# Side-chain requirements at the interface of a nanobody and an EthD domain protein

The target is a bacterial EthD domain-containing protein, and the sequence used here may represent a single domain of it.

Target sequence: MFTMMTVIRKKPEITTEDFRRFMEFDYGPTYVGLPETREYIQHYLSDVMTDGAELPIDAIVKISFDSKEEMMKALQADSYKKAAKMREEFMRETSVGIHSAVVDKTLRLV

The site is a largely helical surface on which acidic and basic side chains lie among phenylalanines and a methionine. The binder is a nanobody (VHH) of 114 residues, which meets this surface with its three CDR loops and part of its framework.

Starting design: QVQLVESGGGLVQVGGSLRLSCVVSGSVDSLLIMGWYRQAPGKRREMVADIFFTGSTFYAGSVKGRFTISRDNAKKTSYLQMNNVKPEDTGVYYCRLNSRGVYWGQGTQVTVSS

Folding the sequences together gives this model.
């Protein structure tokens, strides 16, 4: 199982309500429709405690594939190319917005 | 309460041109993504073109270079200019809006004859 977590920050000109509708009805389907996708979860977030030093995180997305090779195959799909365009339009740039990471280990301690 | 009304469909010769319009009526908060989809008999509905609130566009590979999507925000209208049409462009064309939800028009028939 090859799992990635992506931190997403919306562009400031888009309201939280509009961003969440976009995520559910336009963005999410581009990943759910990939035959390689095994798990896809969106977490919508609101800040609880902050020092004000970081921009708010608007969503964290978990996606899983059978392997890295299956993920790379999925990246060739037209729906992924559309998702990439949607990221440009709705999300802050990677330097301050989108951050993707591979999940190396998951521990359940309760 | 939100309605999408397509117009401009009809019969067009191979290599010809046709312009589709979609007018959004009712109270909407925003016009984030306006789009055109199509469905040929016996096939699934497929994306043709999207236009984002920024004016940027995305096209299906089969129509890129031949079709142009545009929008007029003051009129709450999207347009699909179809040039150099082919027989495979035949189908029912639906407009789509992302606003307070996803809305669809009822569709307009485009038939490309040889």
């Amino acid at each position: 199982m090859f799992t990635m977590m992506t931190v997403i920050r919306k562009k400031p000109e888009i309201t939280t309500e509009d961003f969440r509708r976009f995520m559910e009805f336009d963005y999410g389907p581009t990943y759910v429709g990939l035959p390689e996708t095994r798990e896809y979860i969106q977490h919508y977030l609101s800040d609880v405690m902050t020092d004000g030093a970081e921009l708010p995180i608007d969503a964290i997305v978990k996606i899983s594939f059978d392997s890295k090779e299956e993920m790379m195959k999925a990246l060739q799909a037209d729906s992924y190319k559309k998702a990439a365009k949607m990221r440009e339009e709705f999300m802050r740039e990677t330097s301050v917005g989108i951050h993707s990471a591979v999940v190396d280990k998951t521990l359940r301690l309760v | 309460q939100v309605q999408l009304v397509e117009s401009g469909g009809g019969l067009v010769q191979v290599g010809g041109s046709l312009r589709l319009s979609c007018v959004v009526s009712g109270s909407v908060d925003s016009l984030l993504i306006m789009g055109w989809y199509r469905q040929a008999p016996g096939k699934r509905r497929e994306m043709v073109a999207d236009i984002f609130f920024t004016g940027s566009t995305f096209y299906a590979g089969s129509v890129k270079g031949r079709f142009t999507i545009s929008r007029d925000n003051a009129k709450k209208t999207s347009y699909l200019q179809m040039n150099n049409v082919k027989p495979e462009d035949t189908g029912v064309y639906y407009c789509r809006l992302n606003s307070r939800g996803v809305y669809w028009g009822q569709g307009t028939q485009v038939t490309v004859s040889s």

Every structure and every effect on binding described here is predicted by computation, not measured. Residues are numbered sequentially along each chain, not by an antibody scheme. All substitutions are in the binder, and each step is compared with the baseline, the best design up to that point.

## The aromatic residues of CDR2

The first step is Phe53Ile, at a ring that rests against Ile14 and Phe90 of the target. The predicted stability of the complex is essentially unchanged, and the baseline stays. Ile53 keeps no steady target contact, while near the target's Arg21 the binder gains packing from Asp29 and loses a backbone hydrogen bond from Ser99. The ring appears dispensable.

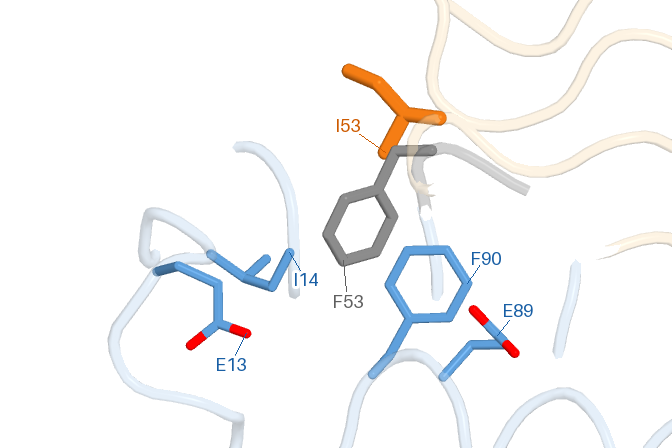
Phe53Ile near target Glu13, Ile14, Glu89 and Phe90, with the old side chain gray, the new one orange and the target's residues blue, as in all close-ups. Each close-up shows one of several predicted models, with close polar atoms joined by dashes; the discussion ignores those that don't recur across predictions.

Phe58Val alters a ring that lies against the target's Lys81, Lys82 and Lys85. It is predicted to destabilize the complex and is not kept. The variant cannot be placed reliably on the target. Lysines offer long hydrocarbon stems and charged tips, both good partners for an aromatic face, and valine is probably too short to reach across them.

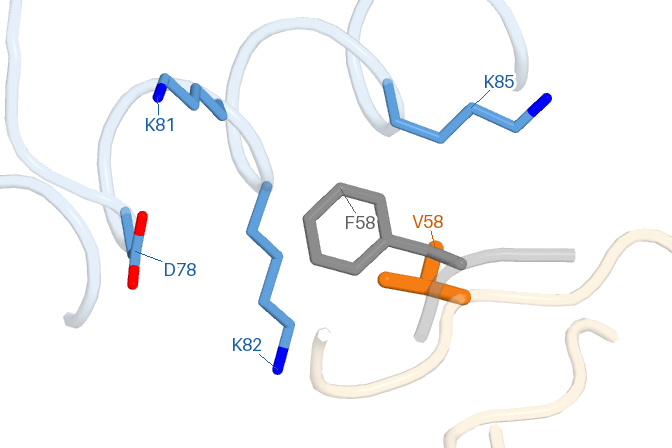
Phe58Val beside target Asp78, Lys81, Lys82 and Lys85.

## CDR3 and the first helical segment

In CDR3, Asn98Thr replaces a residue that both leans on the target's Asp26 and hydrogen-bonds to it. The substitution is predicted to stabilize the complex and enters the baseline. Threonine makes the same contacts, so these do not explain the gain. Its branched, less flexible side chain may hold a hydrogen-bond donor in place at lower cost.

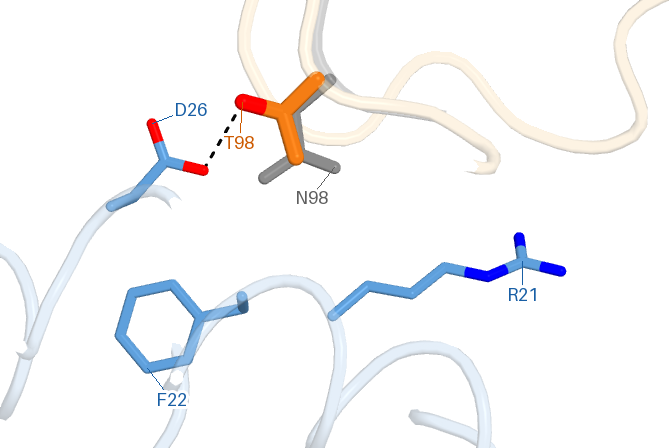
Asn98Thr with target Arg21, Phe22 and Asp26.

Arg100Lys changes a side chain that lies against the target's Arg21. A large destabilization is predicted, and the baseline retains arginine. No trustworthy binding arrangement emerges for the variant. Two arginines can stack their flat guanidinium groups despite their like charge, whereas lysine plausibly keeps the repulsion without the stacking.

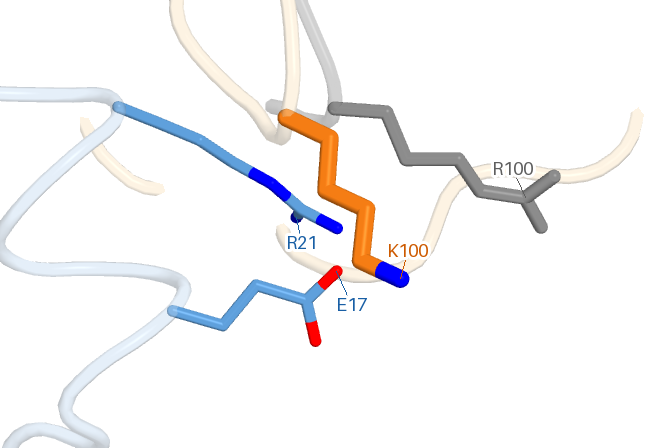
Arg100Lys near target Glu17 and Arg21, with the variant laid onto the earlier design's pose.

Gly101Thr adds a side chain where the binder only grazes the target's Phe25. The complex is predicted to be more stable, and Thr101 is carried forward. It now sits against the Phe25 ring, probably covering hydrophobic surface that glycine leaves open.

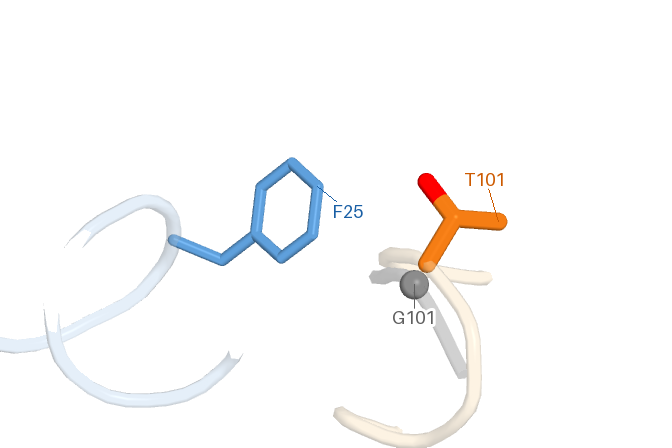
Gly101Thr next to target Phe25.

## CDR2 and the second helical segment

Phe52His concerns a ring nestled among Lys85, Met86, Glu89 and Phe90 of the target. This step is predicted to destabilize the complex severely and is discarded. The variant's position on the target is uncertain. Histidine is aromatic but smaller and more polar, which probably suits the nonpolar surface of that methionine and phenylalanine poorly.

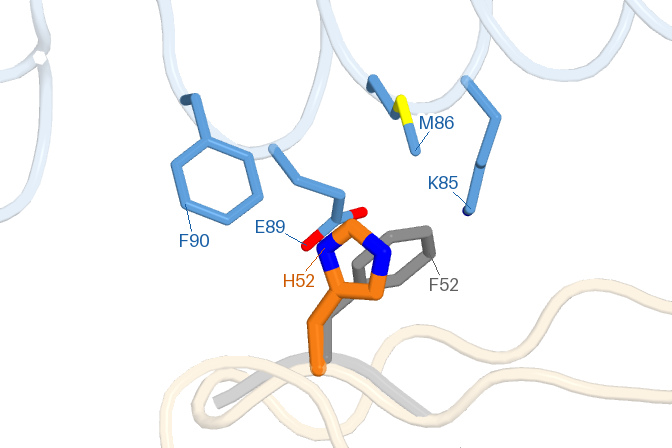
Phe52His among target Lys85, Met86, Glu89 and Phe90, with the variant laid onto the earlier design's pose.

Phe58Leu returns to the ring that spans the target's Lys81, Lys82 and Lys85. The prediction is a less stable complex, so Phe58 remains. Leucine reaches Lys82 and Lys85 but not Lys81, and the binder's Ser56 loses its packing with target Glu89. Taken with the valine variant, this suggests that the lysine cluster needs a broad ring and not merely a hydrophobic group.

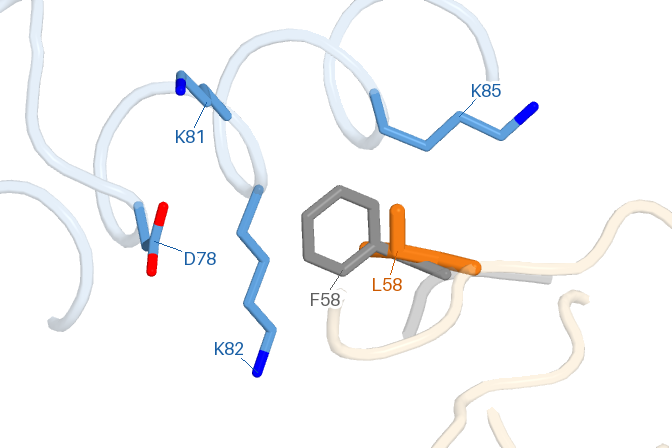
Phe58Leu beside target Asp78, Lys81, Lys82 and Lys85.

## Contacts across the three loops

Asp29Ser+Phe53Gly combines substitutions in CDR1 and CDR2. In the baseline, Asp29 forms a salt bridge with the target's Arg21, and Phe53 touches its Ile14 and Phe90. The pair is predicted to destabilize the complex markedly and is set aside. Neither new residue holds a lasting contact, and binder Ser56 loses its packing with target Glu89, although binder Arg100 gains a backbone hydrogen bond to Arg21. The lost salt bridge and a more flexible CDR2 are both plausible causes, and this step cannot separate them.

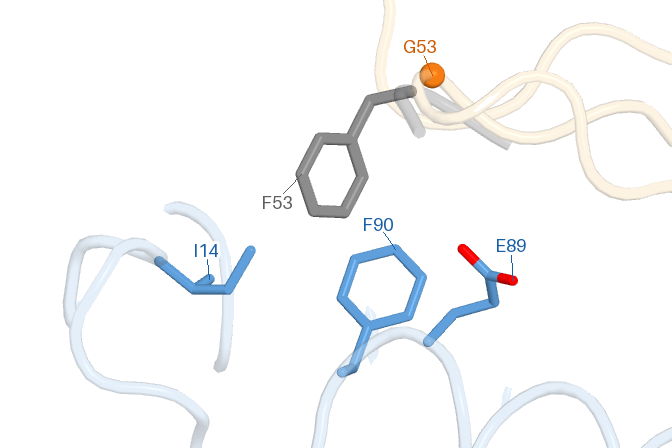
Phe53Gly near target Ile14, Glu89 and Phe90.

Thr101Val exchanges a hydroxyl for a methyl group on the residue that rests on the target's Phe25. Predicted stability falls sharply, and threonine stays. Although similar in shape, valine only brushes the ring. Hydrophobicity alone therefore seems insufficient here. The hydroxyl may help set the loop's conformation, though no hydrogen bond from it to the target is seen.

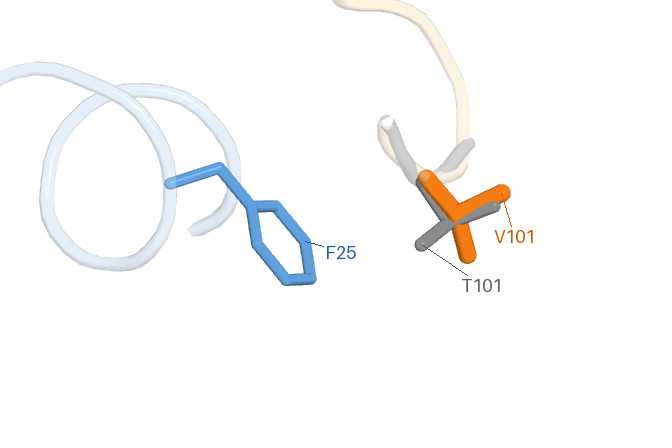
Thr101Val next to target Phe25.

Ser56Gly removes a CDR2 side chain that touches the target's Glu89 and hydrogen-bonds to it. This is predicted to stabilize the complex, and the variant becomes the baseline. Glycine makes only marginal contact with Glu89, so the contacts do not account for the result. It may relax the CDR2 turn, while an exposed hydrogen bond that competes with water may be worth little.

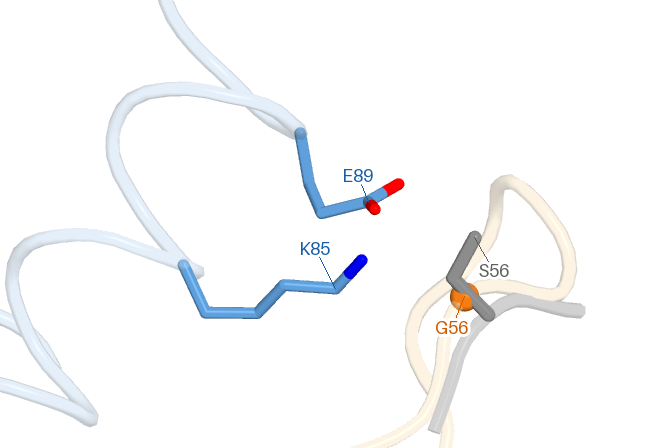
Ser56Gly near target Lys85 and Glu89.

## CDR1 and CDR2 around the target's Phe90

In Asp29Glu+Phe52Ile, the original aspartate pairs with the target's Arg21 while lying near the like charge of its Asp18, and the original ring contacts target Lys85, Met86, Glu89 and Phe90. Together the substitutions are predicted to destabilize the complex greatly, and neither is kept. Glu29 scarcely reaches Arg21, and Ile52 retains only Glu89 and Phe90. Contacts also shift elsewhere: the binder's Met47 meets target Lys82, for example, while its Thr101 leaves target Phe25. The binder seems to reseat itself, and either substitution could be responsible.

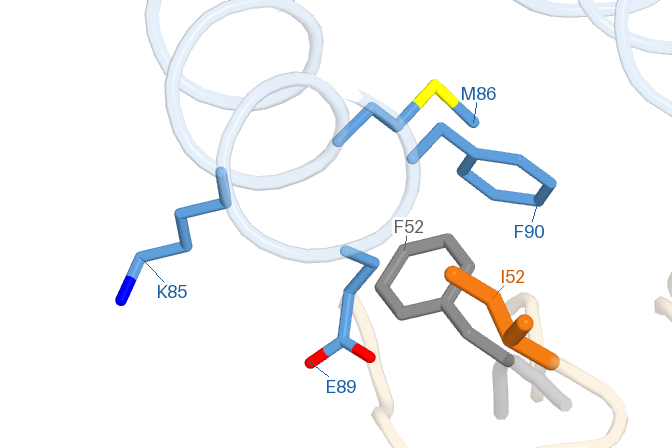
Phe52Ile among target Lys85, Met86, Glu89 and Phe90.

The next step is Ser30Thr+Phe53Ile. Ser30 hydrogen-bonds to the target's Asp18, and Phe53 now lies against its Glu13, Ile14 and Phe90. A more stable complex is predicted, and both substitutions join the baseline. Thr30 keeps the hydrogen bond and adds packing with Asp18, Ile53 touches only Phe90, and binder Asp29 settles against target Arg21. The earlier neutrality of Phe53Ile hints at a role for the added methyl of Thr30, but that was in a different background, and Ser30Thr is not tested alone.

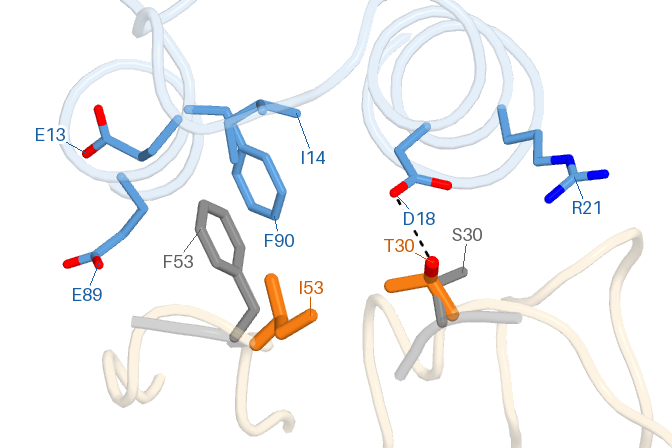
Ser30Thr+Phe53Ile with target Glu13, Ile14, Asp18, Arg21, Glu89 and Phe90.

Phe52Leu, made on its own, puts an aliphatic side chain in place of the ring among target Lys85, Met86, Glu89 and Phe90. It is predicted to destabilize the complex strongly and is dropped. Like isoleucine, leucine loses Lys85 and Met86. The binder's Leu32 gains contact with target Phe22 and Phe90, while its Ile33 loses the former and its Ile53 the latter. Considered alongside histidine, this suggests that the position needs both the reach and the nonpolar face of phenylalanine.

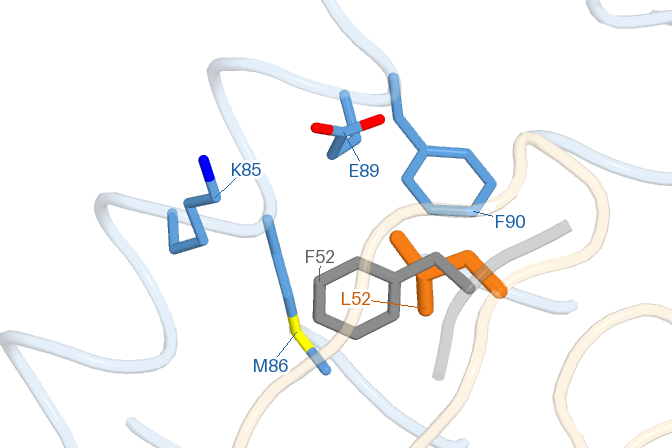
Phe52Leu among target Lys85, Met86, Glu89 and Phe90.

Phe52Val+Gly56His changes the same ring together with a glycine that lightly touches the target's Lys85 and Glu89. The predicted loss of stability is large, and the baseline is unchanged. The variant has no dependable modelled position. Valine may underfill the space of the ring and histidine may crowd the turn, but their contributions cannot be distinguished.

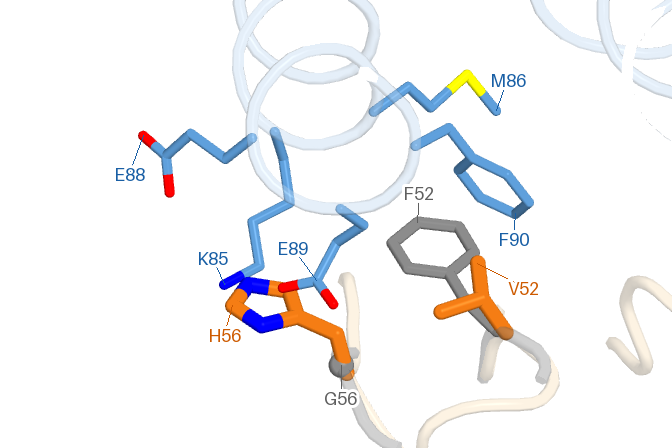
Phe52Val+Gly56His near target Lys85, Met86, Glu88, Glu89 and Phe90, with the variant laid onto the earlier design's pose.

## The surroundings of the target's Arg21 and Asp18

Ser99Arg lengthens a CDR3 residue that has only slight contact with the target's Arg21. It is predicted to destabilize the complex substantially, so serine is retained. The new positive charge lies close to Arg21, and binder Arg96 comes near the like charge of target Lys82. Arg96 also loses its hydrogen bond to the backbone of target Phe25, and binder Thr101 leaves that ring. Repulsion and added bulk probably displace the loop.

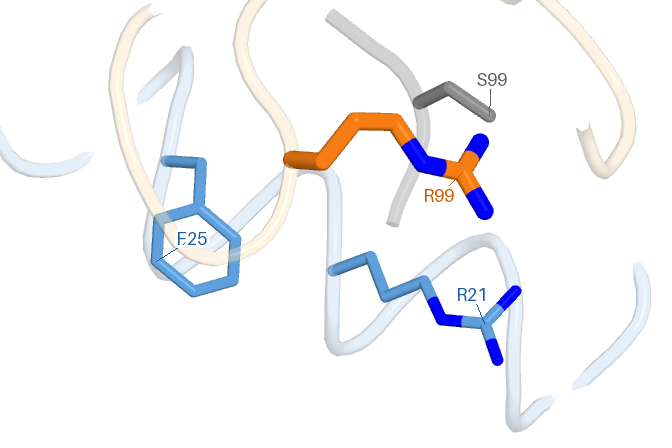
Ser99Arg near target Arg21 and Phe25, with the old binder laid onto the new pose.

Arg100Trp revisits the side chain lying along the target's Arg21. The complex is predicted to be less stable, and the substitution is not adopted. Tryptophan still rests on Arg21, but binder Asp29 no longer packs there. The penalty is milder than that of lysine in an earlier baseline, consistent with a preference for a flat group, though the bulkier indole may disturb its neighbours.

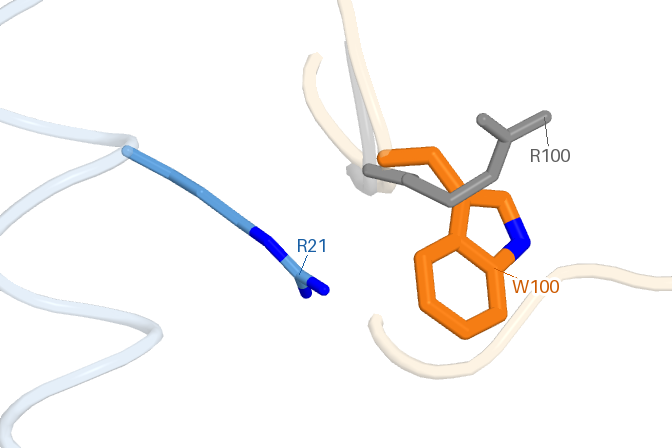
Arg100Trp against target Arg21.

Leu32Phe enlarges a CDR1 residue that touches the target's Asp18. The step is predicted to destabilize the complex, and leucine stays. The ring reaches target Ile14, Phe22 and Phe90 as well as Asp18, but the binder's Asp29, Ile53 and Thr54 lose their packing with target Arg21, Phe90 and Glu89, respectively. It may act as a wedge, gaining local contact at the expense of the surrounding fit.

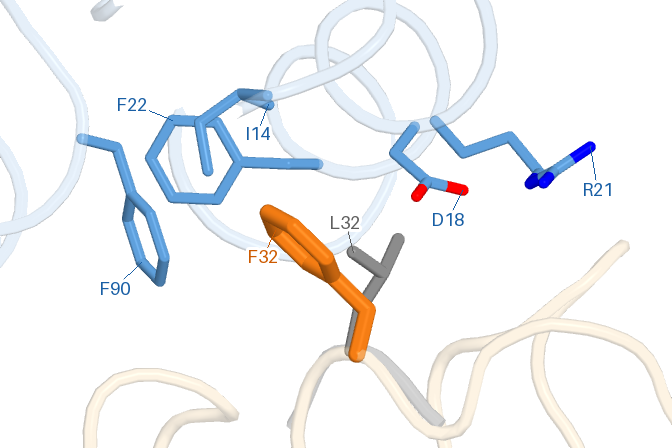
Leu32Phe among target Ile14, Asp18, Arg21, Phe22 and Phe90.

## What the target asks of a binder

The best design overall carries Ser30Thr+Phe53Ile+Ser56Gly+Asn98Thr+Gly101Thr. Its complex is predicted to be far more stable than that of the starting design, and its interface is modelled with confidence.

Final design: QVQLVESGGGLVQVGGSLRLSCVVSGSVDTLLIMGWYRQAPGKRREMVADIFITGGTFYAGSVKGRFTISRDNAKKTSYLQMNNVKPEDTGVYYCRLTSRTVYWGQGTQVTVSS

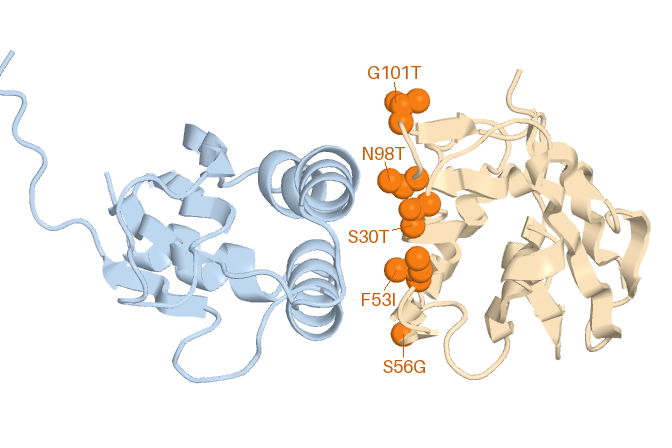
The whole final complex, with the target pale blue, the binder pale orange and the side chains that differ from the start shown as orange spheres.

Along the target's second helical segment, the predictions favor phenylalanine at binder position 52, against Met86 and Phe90, and at 58, across the lysine cluster. In CDR2 they also favor glycine at 56 and tolerate isoleucine at 53. Along the first segment they favor threonine at binder positions 98 and 101, facing target Asp26 and Phe25, and, less certainly, at 30, facing Asp18. The target's Arg21 is best served by arginine at 100 and a small residue at 99, with Asp29 as its salt-bridge partner, although position 29 is never varied alone.

Other binder contacts persist without being tested: Asp50 pairs with target Lys82, Arg96 with Asp26, Thr54 hydrogen-bonds to Glu89, Ile33 lies against Phe22, Asp26 and Phe90, and Val102 rests on Phe25.

The predictions argue against smaller or more polar replacements for Phe52, aliphatic ones for Phe58, lysine or tryptophan at 100, arginine at 99, valine at 101 and phenylalanine at 32. Overall, they favor preserving the large, flat side chains at 52, 58 and 100 and refining the fit around them with small residues.